# Mutating a nanobody against a transcription-repair coupling factor

A leucine on a target helix, approached by both CDR1 and CDR2 of the starting nanobody, was this site's most distinctive residue. The target was the transcription-repair coupling factor from Chitinophagaceae, possibly just one domain of it. All structures and outcomes here were predicted by a model, and none was checked in the lab.

Target sequence: MELKNSFVHHVYFWLKNPESKEDLQKLVEGLQVLSVVKEIKAFHIGKPAPTNREVIDSSYAVSWLNVFETEEDERIYQSHPLHLKFIADYSMLWQKVIVYDSLQF

Starting nanobody: QVQLQESGGGLVQAGGSLRLSCAASAALDRNFIMGWYRQAPGKERAAAAAANYDGTTVAADSVKGRFTISRDNAKNTVYLQMNSLKPEDTAVYYCAATGLGGRYFLYWGQGTQVTVSS

Numbering runs sequentially along each chain rather than following an antibody scheme, and all mutations were in the binder.

The binder's Ile33, Ala50, Asn52 and Val58 surrounded that leucine, target Leu84. In CDR3, Leu100, Tyr104 and Leu106 lay against target Ile87, Trp94 and Met92, respectively. Framework Tyr37 hydrogen-bonded to the backbone of target Ala88, and framework Glu44 formed a salt bridge with target Lys26. Each variant was built on the working design, the best so far, and compared with it.

## 1. N52Y/T56Q

The predicted effect of N52Y/T56Q was strongly negative. In CDR2, Asn52 had rested on target Leu84 and Thr56 on target Pro81. Both replacements were larger and may have crowded the helix, but the model could not place the variant reliably.

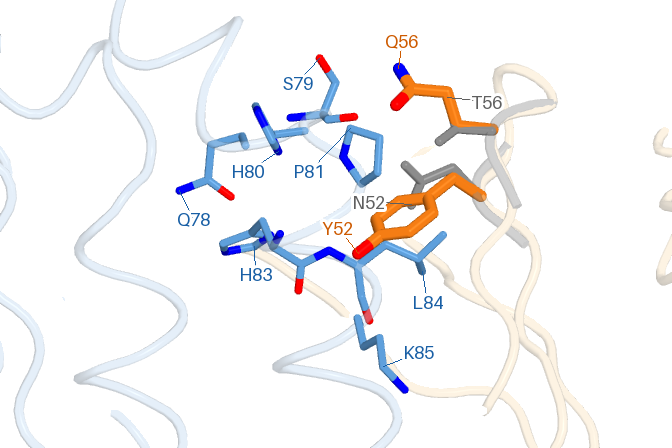
N52Y/T56Q laid onto the earlier pose near target Pro81 and Leu84, with old side chains gray, new ones orange and target residues blue. Dashes in these pictures mark polar contacts in a single prediction; only those that persist from model to model count as bonds in the text.

## 2. I33T/L100Y

I33T/L100Y was far inferior by the score. Binder Ile33 had covered target Leu84 and Ile87, with Leu100 also against Ile87. No dependable pose emerged, perhaps because a polar threonine and a bulky tyrosine suited this aliphatic patch poorly.

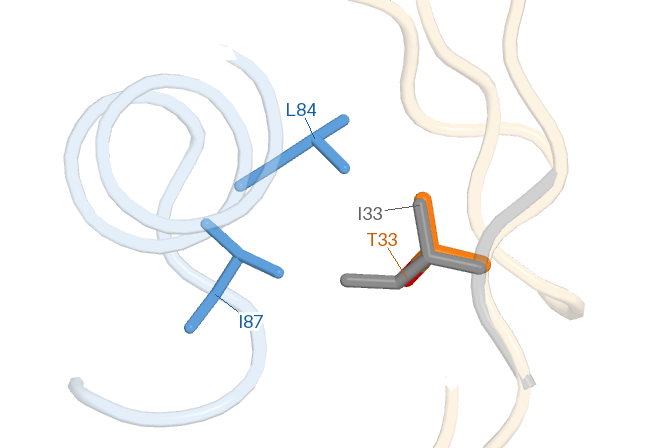
I33T overlaid on the earlier pose, with target Leu84 and Ile87.

## 3. T57I/Y104Q

With T57I/Y104Q, the predicted effect was negative. Binder position 57 only grazed target Leu84 either way. Gln104 kept tyrosine's contact with target Trp94 and added a hydrogen bond to the target's Ser91 backbone, which may not have repaid the loss of an aromatic ring.

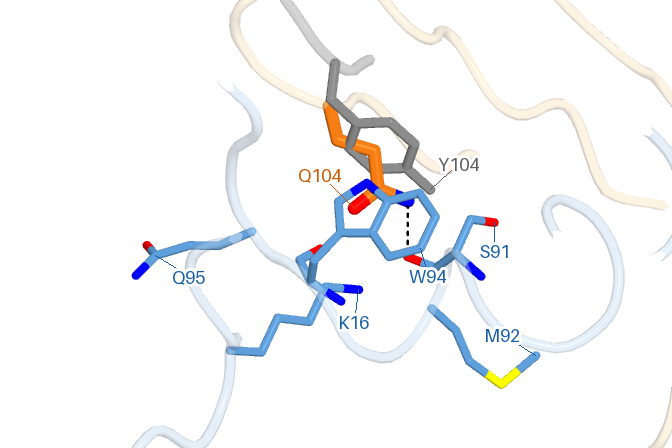
Y104Q beside target Ser91 and Trp94.

## 4. N52Q/L106I

N52Q/L106I proved much inferior by the score. The pose shifted, with binder Gln52 leaving target Leu84 to hydrogen-bond with Ser79 and the Arg75 backbone. Binder Ile106 met target Ala88 where leucine had met Met92. The new polar bonds apparently did not offset the disturbed hydrophobic packing.

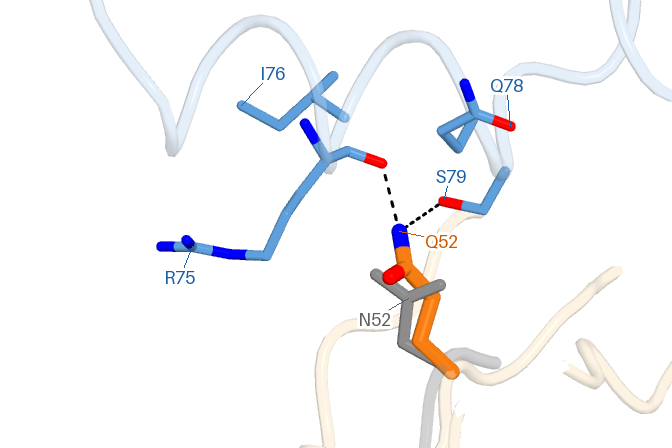
N52Q near target Arg75 and Ser79, with the old binder laid onto the new pose.

## 5. A51W/N52I/L100Y/Y104M

A51W/N52I/L100Y/Y104M had a large negative predicted effect. The original residues had brushed target Leu84 (Ala51) or packed against Leu84 (Asn52), Ile87 (Leu100) and Trp94 (Tyr104). With the variant's placement uncertain, no single mutation could be blamed.

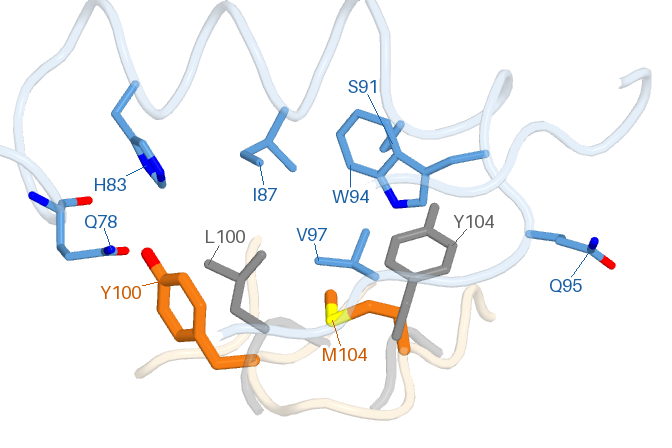
Y104M and L100Y superimposed on the earlier pose, near target Ile87 and Trp94.

## 6. I33M/L100R

By the score, I33M/L100R was far inferior. It replaced both binder side chains that had packed against target Ile87, and gave no trustworthy pose. Arginine's charge was plausibly a poor match for that nonpolar surface, though the flexible methionine could also have contributed.

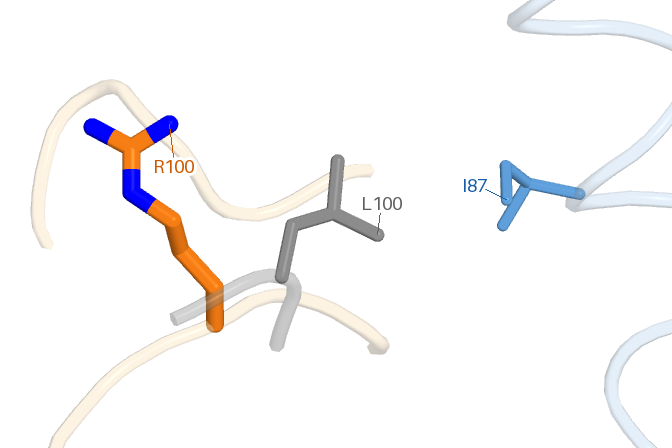
L100R laid onto the earlier pose beside target Ile87.

## 7. I33D/A50H

The predicted effect of I33D/A50H was sharply negative. Both original residues had touched target Leu84, and the model found no convincing arrangement without them. Burying an aspartate is costly, and histidine may have needed more room than alanine left.

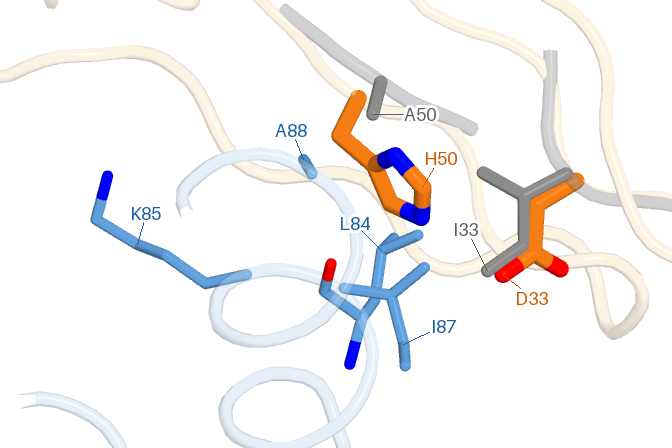
A50H and I33D overlaid on the earlier pose, near target Leu84 and Ile87.

## 8. F32W/T98I

F32W/T98I was superior by the score and became the working design. In CDR3, Thr98 had only skimmed target Ile87 and Ser91, whereas Ile98 packed against Ile87. That hydrophobic contact was a likely reason, although Trp32 in CDR1 could have helped indirectly. Neither it nor Phe32 held a consistent target contact.

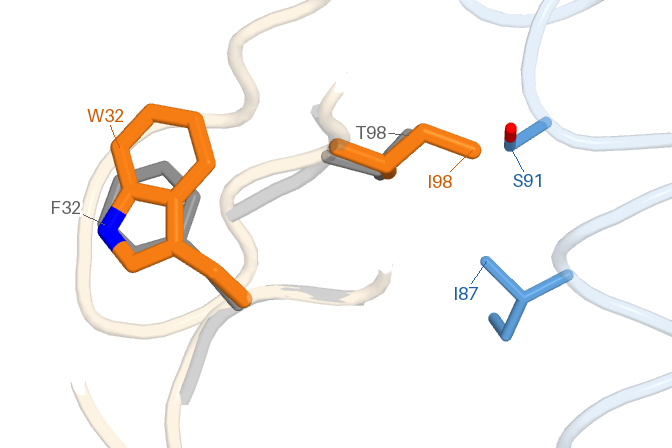
T98I and F32W, with target Ile87 and Ser91.

## 9. I33L/N52Y/V58W/Y104Q

For I33L/N52Y/V58W/Y104Q, the predicted effect was heavily negative. The first three mutations altered binder residues around target Leu84, including Val58, which had also touched Pro81 and Lys85. The fourth removed Tyr104, by then hydrogen-bonded to target Ser91 as well as lying against Trp94. No reliable pose remained to separate these effects.

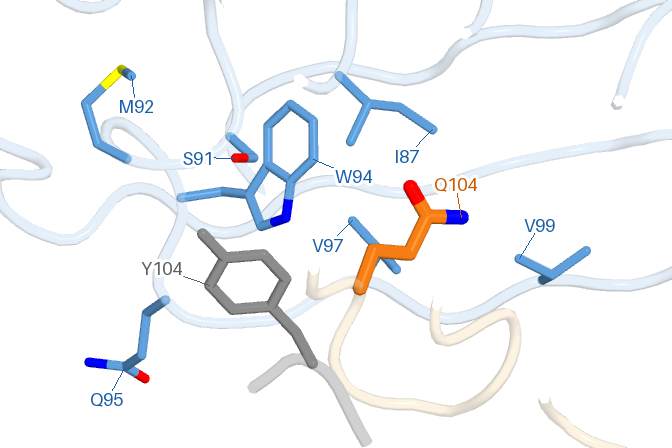
Y104Q near target Ser91 and Trp94.

## 10. Y104F/F105G

Y104F/F105G had a positive predicted effect, and both mutations were carried forward. Binder Phe104 lost tyrosine's hydrogen bonds to target Ser91 but still packed against Ser91 and Trp94, suggesting that the ring mattered more than the hydroxyl. Binder position 105 had no lasting target contact before or after, so glycine's share was unclear.

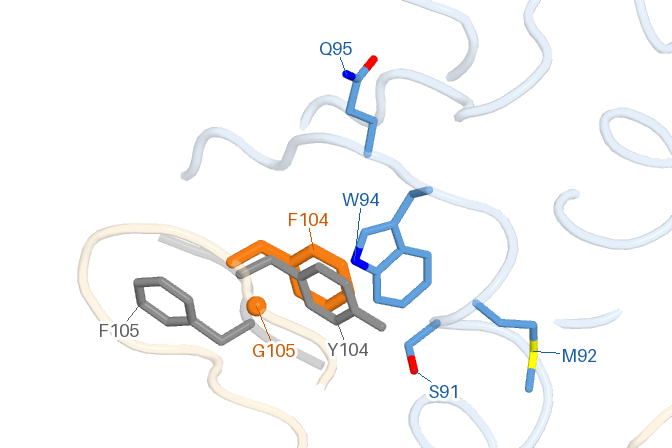
Y104F and F105G, with target Ser91 and Trp94.

## 11. A51L/F104N

A51L/F104N came out far inferior by the score. Small, polar asparagine replaced the ring against target Ser91 and Trp94, while leucine added bulk where Ala51 had scarcely reached target Leu84. Either could have caused the loss of a credible pose.

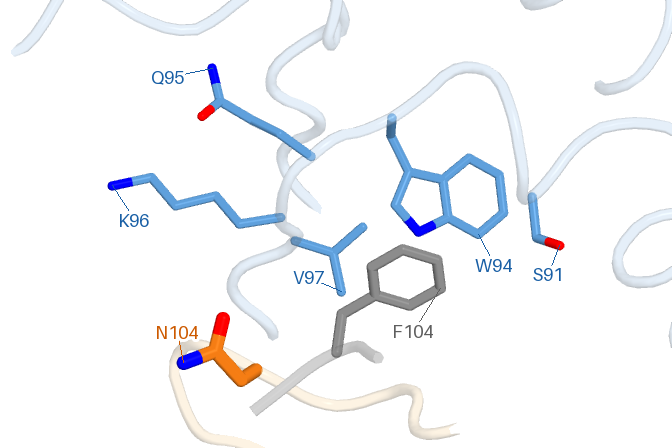
F104N near target Ser91 and Trp94.

## 12. V58A/L100I

Although chemically mild, V58A/L100I had a strongly negative predicted effect. Binder Ala58 kept target Leu84 and Lys85 but no longer reached Pro81. Binder Ile100 still touched target Ile87, so the shortened residue 58 was the more visible suspect, though isoleucine's different branching may also have mattered.

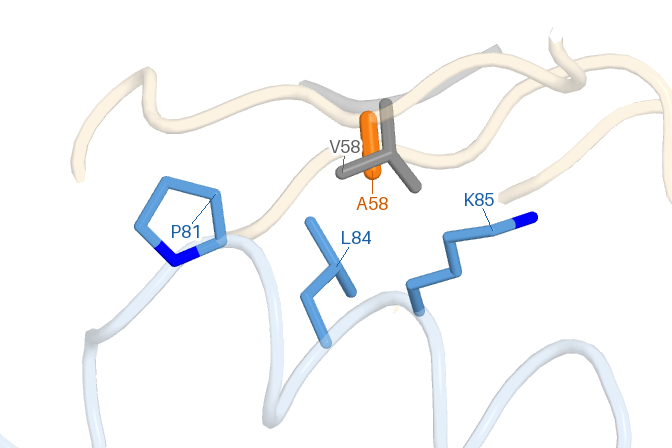
V58A with target Pro81, Leu84 and Lys85.

## 13. I33L/T57V/V58L/L100H

The score rated I33L/T57V/V58L/L100H greatly inferior. Binder Leu33 traded target Leu84 and Ile87 for Ala88, Val57 lost its marginal contact, and both Leu58 and Thr56 lost target Pro81. Binder Ala50 also came off target Leu84, and Phe104 off Ser91.

In exchange, binder His100 and Thr56 reached target Leu84, and the Gly101 backbone hydrogen-bonded to target Gln78. These gains seemingly did not replace the original fit.

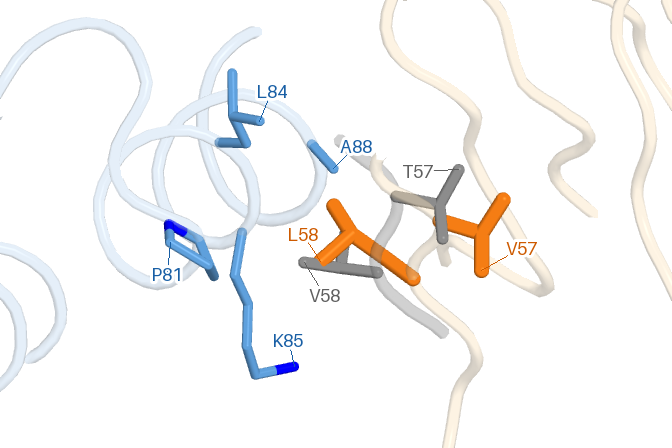
V58L and T57V near target Pro81, Leu84 and Lys85.

## 14. T57I/L106Y

The predicted effect of T57I/L106Y was very negative. Binder position 57 stayed peripheral to target Leu84. Tyr106 kept leucine's contact with target Met92 and added Ser91, but the pose moved and framework Tyr37 lost Met92. The larger ring may have displaced the binder.

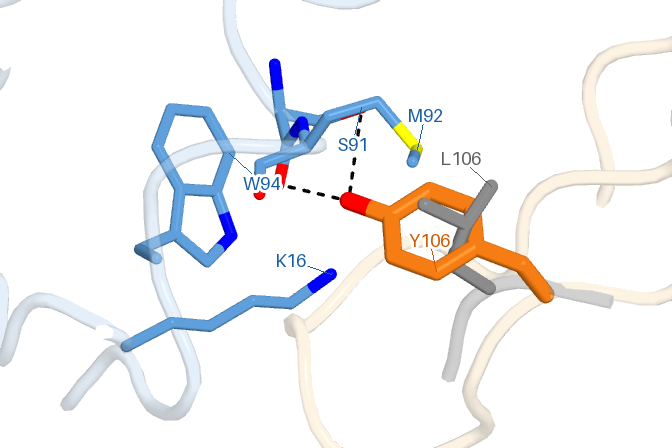
L106Y beside target Ser91 and Met92.

## 15. I33V/N52D/G99L/R103E

I33V/N52D/G99L/R103E was superior by the score and took over as the working design. Binder Val33 kept target Leu84 but gave up Ile87, Asp52 withdrew to the margin of Leu84, and Thr56 gained a contact with that leucine. Binder positions 99 and 103 had no stable target contacts before or after. The contacts did not readily explain the improvement.

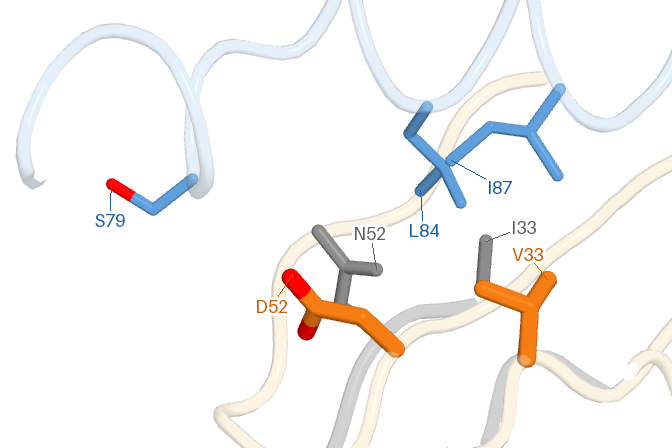
I33V and N52D near target Leu84 and Ile87.

## 16. V33I/V58I/A59D/F104L

V33I/V58I/A59D/F104L produced a large negative predicted effect. Binder Ile33 regained target Ile87, Ile58 kept valine's partners, and position 59 still just brushed target Lys85. Leu104 stayed on target Ser91 and formed a backbone hydrogen bond with Gln95, but lost phenylalanine's packing against Trp94 and Val97, the latter a contact seen in this working design.

Binder Glu44 also lost its salt bridge to target Lys26, while escaping the like charge of Glu22. The missing ring and salt bridge were plausible causes.

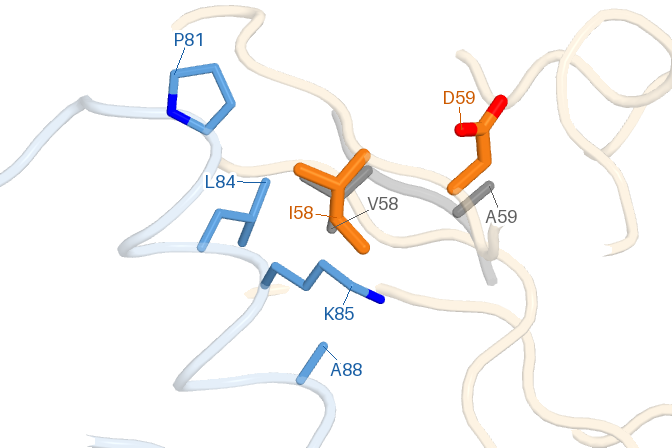
V58I and A59D near target Pro81, Leu84 and Lys85.

## What the predictions favored

Variant 15 was the best overall, far superior to the start by the score and with a confidently modelled interface. It carried F32W/I33V/N52D/T98I/G99L/R103E/Y104F/F105G.

Final nanobody: QVQLQESGGGLVQAGGSLRLSCAASAALDRNWVMGWYRQAPGKERAAAAAADYDGTTVAADSVKGRFTISRDNAKNTVYLQMNSLKPEDTAVYYCAAILLGGEFGLYWGQGTQVTVSS

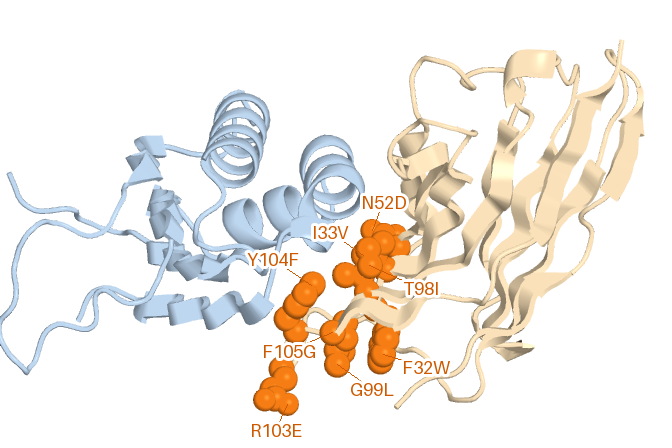
The final complex, with the target pale blue, the binder pale orange and side chains that differ from the start as orange spheres.

The predictions favored compact, mostly nonpolar binder side chains along the target helix: Val33, Ala50, Thr56 and Val58 around Leu84, with the last two also covering Pro81. Target Ile87 suited the aliphatic Ile98 and Leu100, while target Trp94 suited an aromatic ring at binder position 104. Binder Leu106 and Tyr37 covered target Met92, and the framework retained Tyr37's hydrogen bond to the target's Ala88 backbone and Glu44's salt bridge to target Lys26.

Since mutations always came in groups, the cautions are inferences. The predictions argued against added bulk around target Leu84, replacing binder Val58, Leu100 or Leu106 even conservatively, and giving up hydrophobic packing or the ring at position 104 for extra hydrogen bonds.